Our target is the DNA-binding domain-containing protein of the methylated-DNA-[protein]-cysteine S-methyltransferase family, from Bacilli. The site centres on an arginine-rich helix, with loops and other helices around it.

Here is the target: MNSYFFSFISVTIEKDVEETRKDLTMTPFTERVIRIIQSIPSGKIMTYGQIAALAGNARGARQVVRILHSMSQKYDLPWHRIINAKGEVAIKDAEGAFTQKDRLLSEGITLTHSGKVDLVVYRYHPTTELIVEDQ

And here is our starting design, a minibinder of 85 residues: NLTEEQLRDKLSFFKIYINLVEQGTDDDGIPFSSTPEEDRAFLSSYVRQLIRGARAKPDIPPRLLGAIQRARRAYDALYGEIEVQ

In silico complex, binder last:
Amino acid sequence: MNSYFFSFISVTIEKDVEETRKDLTMTPFTERVIRIIQSIPSGKIMTYGQIAALAGNARGARQVVRILHSMSQKYDLPWHRIINAKGEVAIKDAEGAFTQKDRLLSEGITLTHSGKVDLVVYRYHPTTELIVEDQ
Amino acid sequence: NLTEEQLRDKLSFFKIYINLVEQGTDDDGIPFSSTPEEDRAFLSSYVRQLIRGARAKPDIPPRLLGAIQRARRAYDALYGEIEVQ
């Protein structure tokens, strides 16, 4: 058991004392967004707008980003598999501060000459699989 | 006090969000439901946390510091210079 684990437990106890009840109110939209994102296979991607539309709010792409921020660590979300509809990953500069591109490459996604993901090849199209997977 | 990993994650989400704001719509042409005030509030909170987190880490990698400074410039280009204590 490493020191990070003990540190995490200590921080969690302190936050419980502050009564963070907001973590208990997950909307149906947020729940659907999480399920859709968890469903994205390695080597595939989805777009922010695609996820928003499937979750029930086609205009909610920015809300999907907010959910990724608040929920990614808790639910171990594969946020690197989500890109814009132009196929662009977030890192464009030479300094390489954002690792999304490297994670996609390690999953077998090849990039075009301009550094984009070919959505025709790699876009994941979930259907009703999330609802019927328990069959 | 944010860890280096937490700074990288916040920077990643900041970059994603601000790109969507700069586009005005997603690439499918669907307008966003968030307001300019909500966008600014989210982005300004992130820029402040990034700058404060960088100031608190004297051993911050120079490339990460540079990326945080560029994120601040992107914010300032949209909303005017942010004040961070």

Every structure and effect we discuss comes from a computed model of the interface, not from measurement. We compare each mutant with the current lead, the best design so far.

We begin with D27N and A67Q. The binder's loop residue Asp27 rests against target Asn84, Ala85 and Lys86, hydrogen bonding to the backbone of the last two; Ala67, in its third helix, has no regular partner. After these swaps, the binder shows a predicted loss in affinity, and we keep the start. The mutant cannot be placed reliably on the target. Asp27 is the likelier cause, though we cannot separate the two.

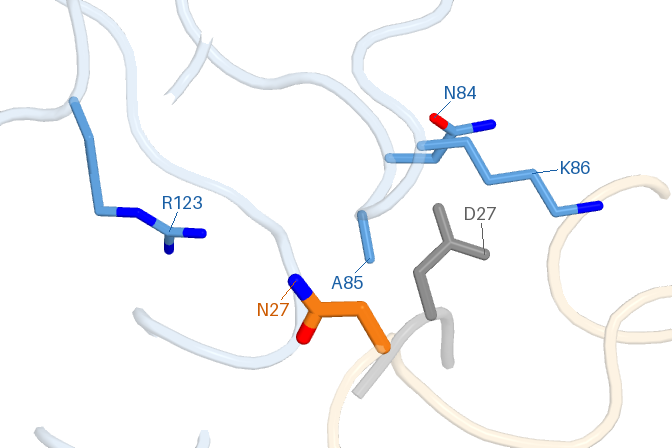
D27N near target Asn84, Ala85 and Lys86, with the old side chain gray, the new one orange and target residues blue. The close-ups each come from a single predicted structure, whose polar contacts are dashed; the text counts only contacts that most of the models share.

Next come V21D in the first helix and E38Q in the second, where the old residues graze target Arg62 and Arg66, respectively. Introducing them leaves predicted affinity about unchanged, so neither stays. Binder Asp21 forms a salt bridge with target Arg62, perhaps offset by binder Asp27 letting go of target Lys86.

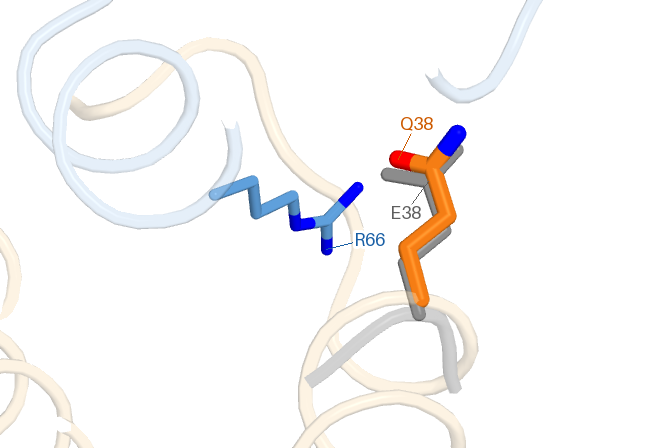
E38Q beside target Arg66.

Now take F32S, in the binder's loop, where phenylalanine lies against target Ala61 and Arg62. In this mutant, the modelled interaction is strongly favoured, and it becomes the current lead. The serine still touches Arg62, the binder shifts, and its Thr25 and Asp26 gain hydrogen bonds to the target stretch from Gly60 to Arg62. A smaller side chain probably lets the loop settle there.

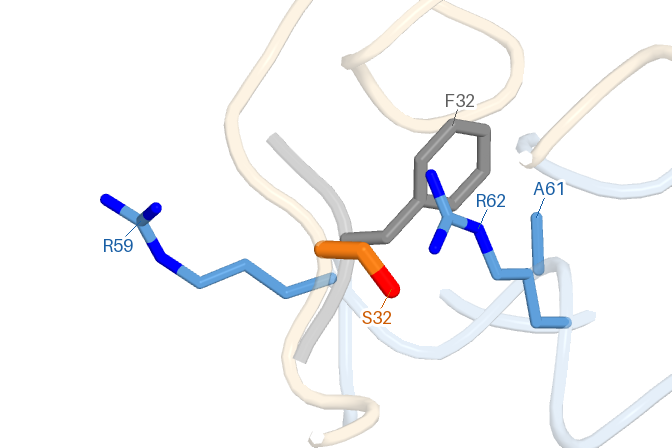
F32S with target Arg59, Ala61 and Arg62.

S32E replaces that same serine, which sits against target Arg62. It greatly weakens predicted binding, so serine stays. The glutamate makes a salt bridge with Arg62 and hydrogen bonds to the target backbone, but binder Leu20, Thr25 and Asp26 lose hydrogen bonds. A larger residue here seems to make its contacts at its neighbours' expense.

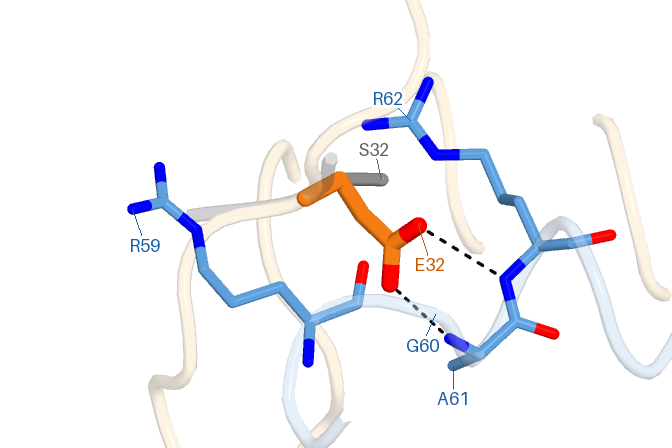
S32E with target Arg59, Gly60, Ala61 and Arg62.

Consider L20Y with E38D. Leu20, in the binder's first helix, touches target Arg62 and bonds to it through its own backbone, while binder Glu38 brushes target Arg66. The change helps predicted binding, and both swaps go forward. The tyrosine keeps the Arg62 contacts and reaches target Val65 as the binder moves. Its ring may cover this surface better, although the pair alone cannot establish that.

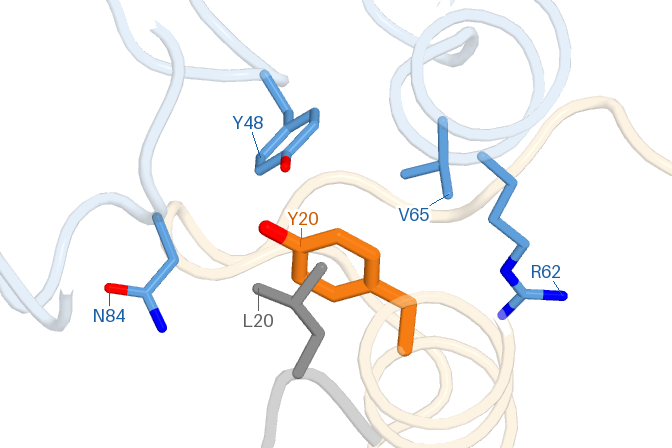
L20Y among target Tyr48, Arg62, Val65 and Asn84.

Then we have K10T and Y20R in the first helix, where the lysine lies against target His69 and the tyrosine against Arg62 and Val65. The binder is predicted to hold on far more loosely than the current lead, which we retain. In a shifted pose, the threonine hydrogen bonds to His69, and the arginine trades Val65 for target Tyr48. Positive charge beside Arg62 may be costly, but either swap could contribute.

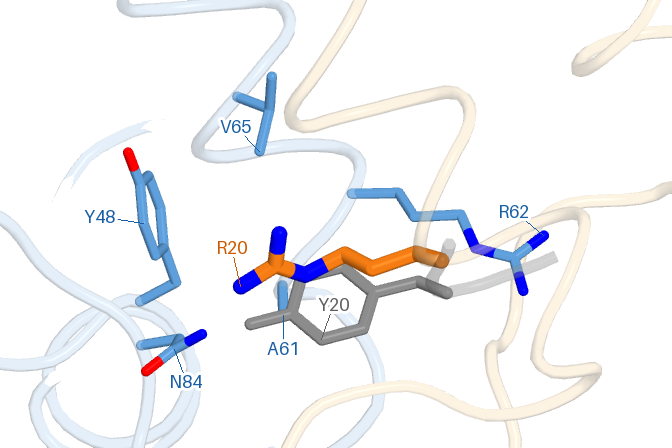
Y20R among target Tyr48, Ala61, Arg62 and Val65.

What about Y20L alone, removing the ring from target Arg62 and Val65 while keeping binder Asp38? This mutant shows a large loss in computed affinity, so tyrosine stays. Leucine retains Arg62 but misses Val65, and the binder moves. This isolates position 20 and suggests that tyrosine drove the earlier gain.

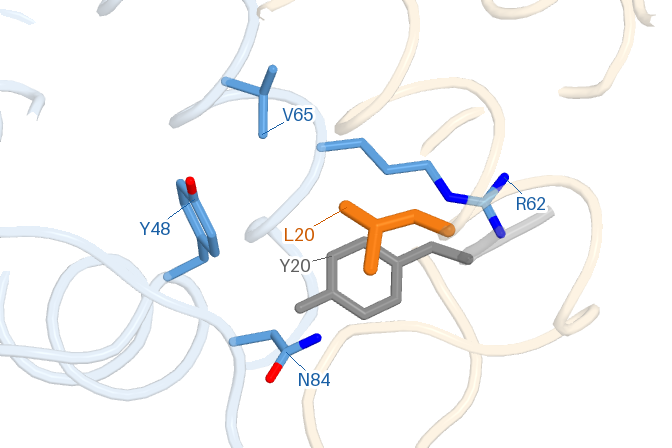
Y20L with target Tyr48, Arg62, Val65 and Asn84.

We turn to Y17K and R63K. Binder Tyr17, in the first helix, lies across target Arg62, Val65 and Arg66; binder Arg63, in the third, skims target Asp93 through Glu95. Introducing these swaps sharply decreases predicted affinity, and we drop them. No dependable pose emerges, but replacing a well-packed ring with a positive charge between arginines is a plausible cause.

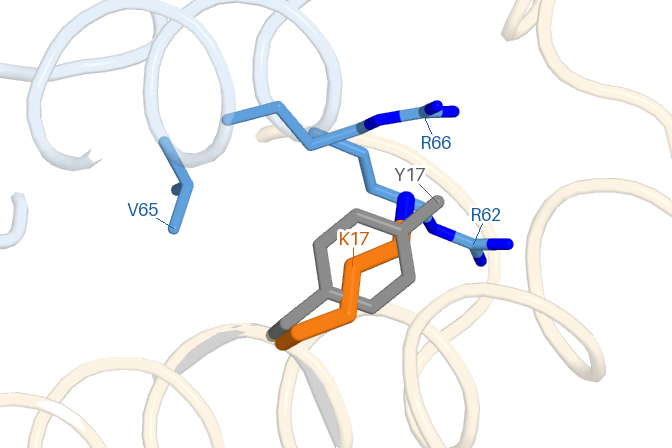
Y17K laid onto the earlier design's pose, with target Arg62, Val65 and Arg66.

Another mutant pairs Y17G with F42E. The tyrosine covers that same patch, and Phe42, in the binder's second helix, leans on target Arg66. Here the modelled interaction is strongly disfavoured, and the current lead stands. Its placement is too uncertain to read contacts from. Aromatic rings pack well along arginine side chains, so losing both may strip away important support.

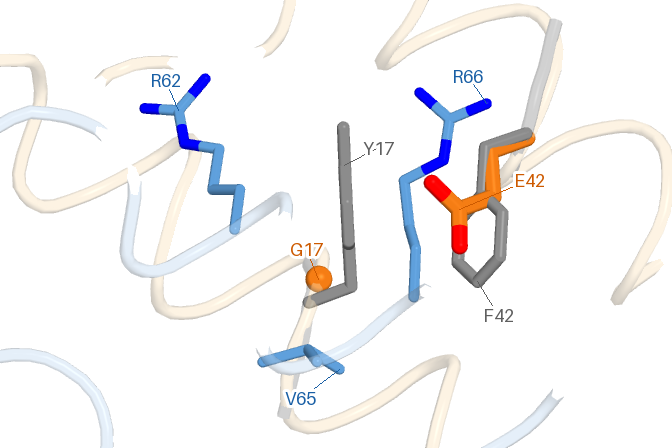
Y17G and F42E laid onto the earlier design's pose, with target Arg62, Val65 and Arg66.

Now to N1Q and S12A. The binder's terminal Asn1 makes no lasting contact, and its first-helix Ser12 touches target Ile91. The pair weakens predicted binding and is set aside. Alanine only grazes Ile91, and as the pose changes, binder Tyr20 leaves target Val65. Position 12 may prefer a polar residue, though its effect is not isolated.

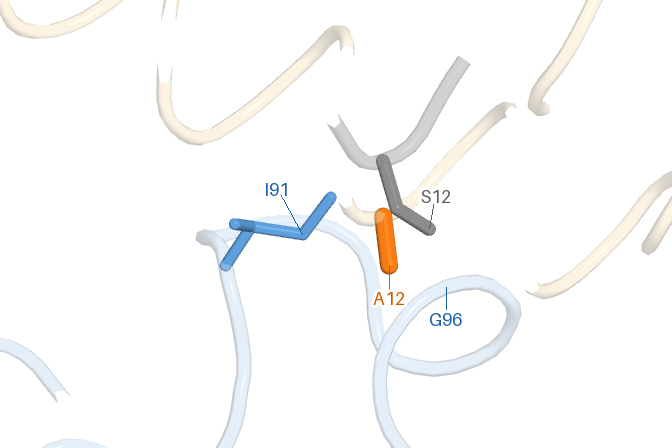
S12A near target Ile91 and Gly96.

Suppose we combine S12A with Y20L, changing the serine on target Ile91 and the tyrosine on Arg62 and Val65. The change hurts predicted binding, so we keep neither. Alanine stays against Ile91 this time, while leucine touches target Ala61 and Arg62 but misses Val65. The lost ring probably matters, yet the contacts do not explain why the drop is milder than with Y20L alone.

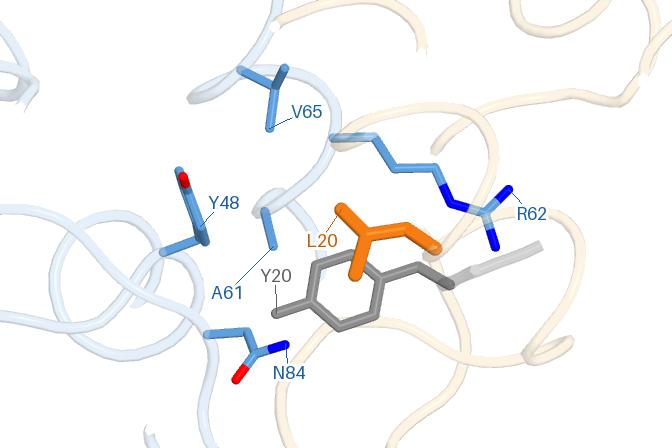
Y20L among target Tyr48, Ala61, Arg62 and Val65.

L2H and P61L both fall in binder loops, where Leu2 has no steady partner and Pro61 just reaches target Glu95. After these swaps, the binder is expected to hold on more loosely than the current lead, which remains. The new leucine brushes target Asn2, and binder Ser34 and Tyr46 lose hydrogen bonds in an altered pose. Removing proline may loosen its loop, but the cause is unclear.

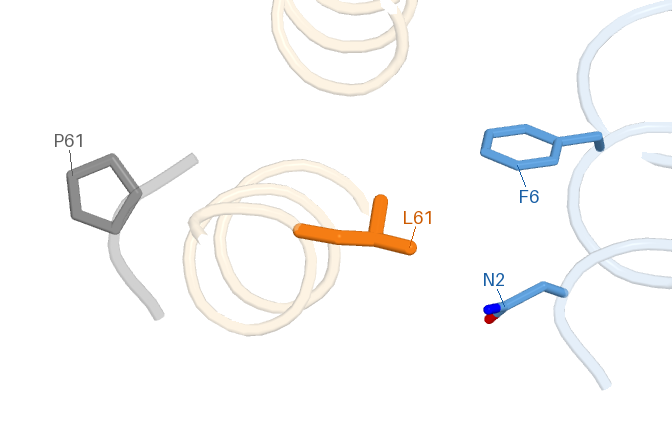
P61L near target Asn2 and Phe6, with the old binder laid onto the new pose.

Next is Y46A, in the second helix, where tyrosine both touches and hydrogen bonds to target His69. The binder shows a gain in predicted affinity, and this mutant becomes the current lead. Alanine still touches His69, while binder Gln6 and Asp9 now reach target Gln73 and Trp79. Less bulk may let the first helix seat better. Notice that binder Tyr20 loses target Val65, so that contact may be only part of its value.

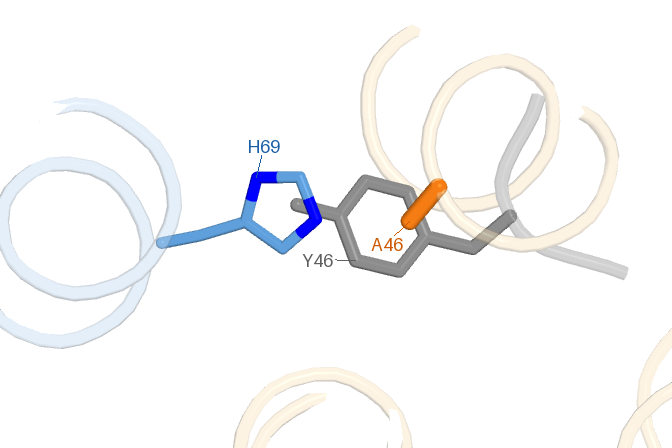
Y46A beside target His69.

In the first helix we try S12D and K15L; the serine touches target Ile91, and the lysine has no consistent contact. Introducing them increases computed affinity, and both are carried forward. The aspartate meets target Trp79 and Ile91, while the leucine skims Ile91, Lys92 and Asp93. Binder Ile16 and Asn19 gain packing on that target loop, and binder Arg70 forms a salt bridge with Asp93. A closer fit there is the likely reason, with credit going to the pair.

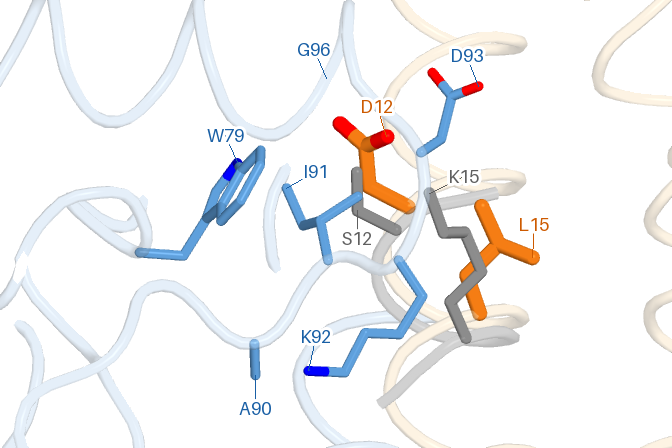
S12D and K15L with target Trp79, Ile91, Lys92 and Asp93.

Back in the binder's loop, S34D replaces a serine that hydrogen bonds to target Arg66. The modelled interaction is essentially unaffected, and we keep serine. Aspartate forms a salt bridge with Arg66 and a hydrogen bond with target Gln63, but the binder's first helix loses some contact with target Trp79 and Ser72. These effects may cancel.

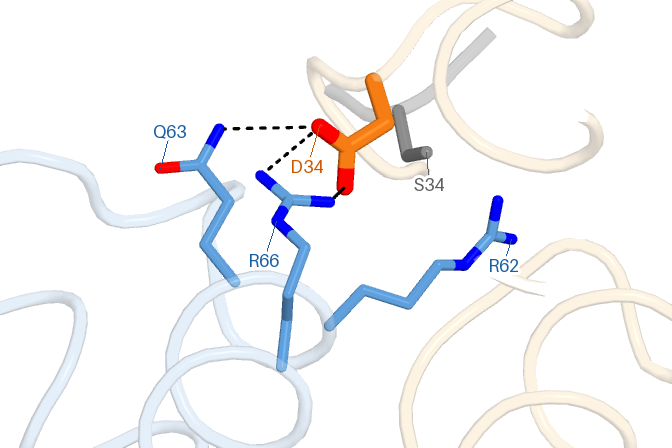
S34D with target Arg62, Gln63 and Arg66.

Next door is S33L. This serine hydrogen bonds to target Asn57, Gln63 and Arg59, and also meets Arg59 backbone to backbone. The swap leaves predicted binding about the same and is not adopted. Leucine loses the side-chain bonds but preserves the backbone pairing and packing with Arg59, which suggests those matter more.

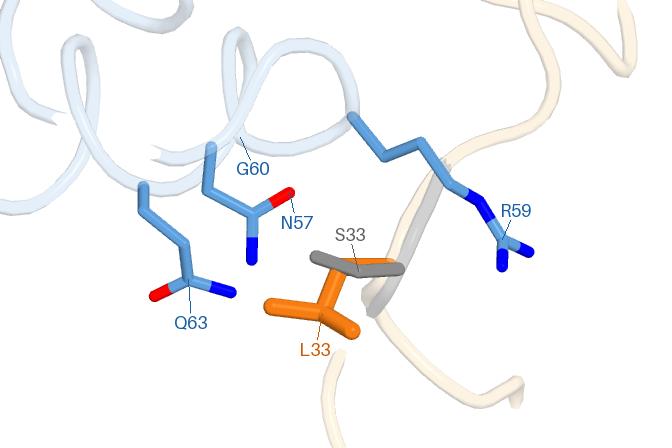
S33L with target Asn57, Arg59, Gly60 and Gln63.

Now consider K10L and V21P in the first helix. The lysine rests on target His69 and bonds to its backbone; the valine grazes target Arg62. The change badly hurts predicted binding, so the current lead stays. Leucine keeps only the packing on His69, and proline's backbone bonds to Arg62 as binder Tyr20 loses its own such bond. Proline may distort the helix, though the lysine's lost bond could also count.

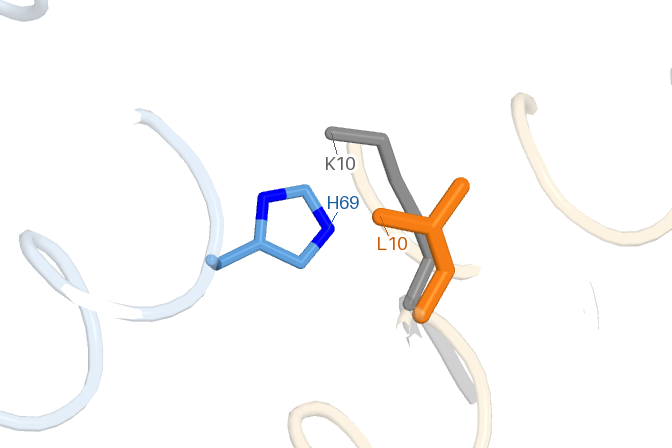
K10L beside target His69.

We also pair K10L with Y20M, changing the residues that touch and hydrogen bond to target His69 and Arg62. The binder is predicted to hold on more loosely than the current lead, and neither swap is kept. Leucine again lacks the His69 bond, while methionine spreads across target Tyr48, Ala61 and Arg62. A flexible chain may substitute poorly for a ring, but we cannot assign the loss to either swap.

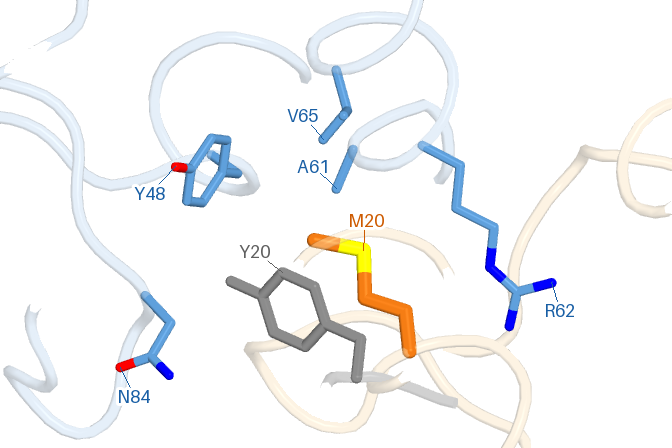
Y20M among target Tyr48, Ala61, Arg62 and Val65.

Our best design overall therefore carries S12D, K15L, L20Y, F32S, E38D and Y46A, and is predicted to bind far better than the start, with a confidently modelled interface.

Here is its sequence: NLTEEQLRDKLDFFLIYINYVEQGTDDDGIPSSSTPEDDRAFLSSAVRQLIRGARAKPDIPPRLLGAIQRARRAYDALYGEIEVQ

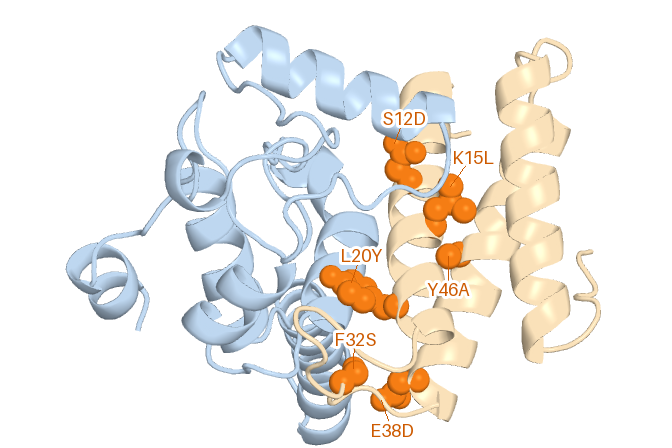
The whole final complex, with the target pale blue, the binder pale orange and side chains that differ from the start as orange spheres.

So what does this target want? The predictions favour a first binder helix that lays hydrophobic and aromatic side chains, Phe13, Ile16, Tyr17 and Tyr20, along the target helix from Arg62 to His69, supported by binder Phe42. They favour small residues at binder positions 32 and 46, and the binder's Asp12 and Leu15 together near target Ile91. Around this core, binder Asp26 and Asp39 pair with target Arg62, binder Arg8 and Arg70 pair with target Glu95 and Asp93, and the binder's loop holds target Arg59 largely through its backbone, tolerating the swaps tried at 33 and 34.

On the binder, the predictions argue against bulk at 32 and against losing the ring at 20. Less certainly, since these swaps came in pairs, they discourage replacing Lys10, Tyr17, Asp27 or Phe42, or putting proline at 21. And a new salt bridge alone does not ensure better predicted binding: always check what the rest of the interface gives up for it.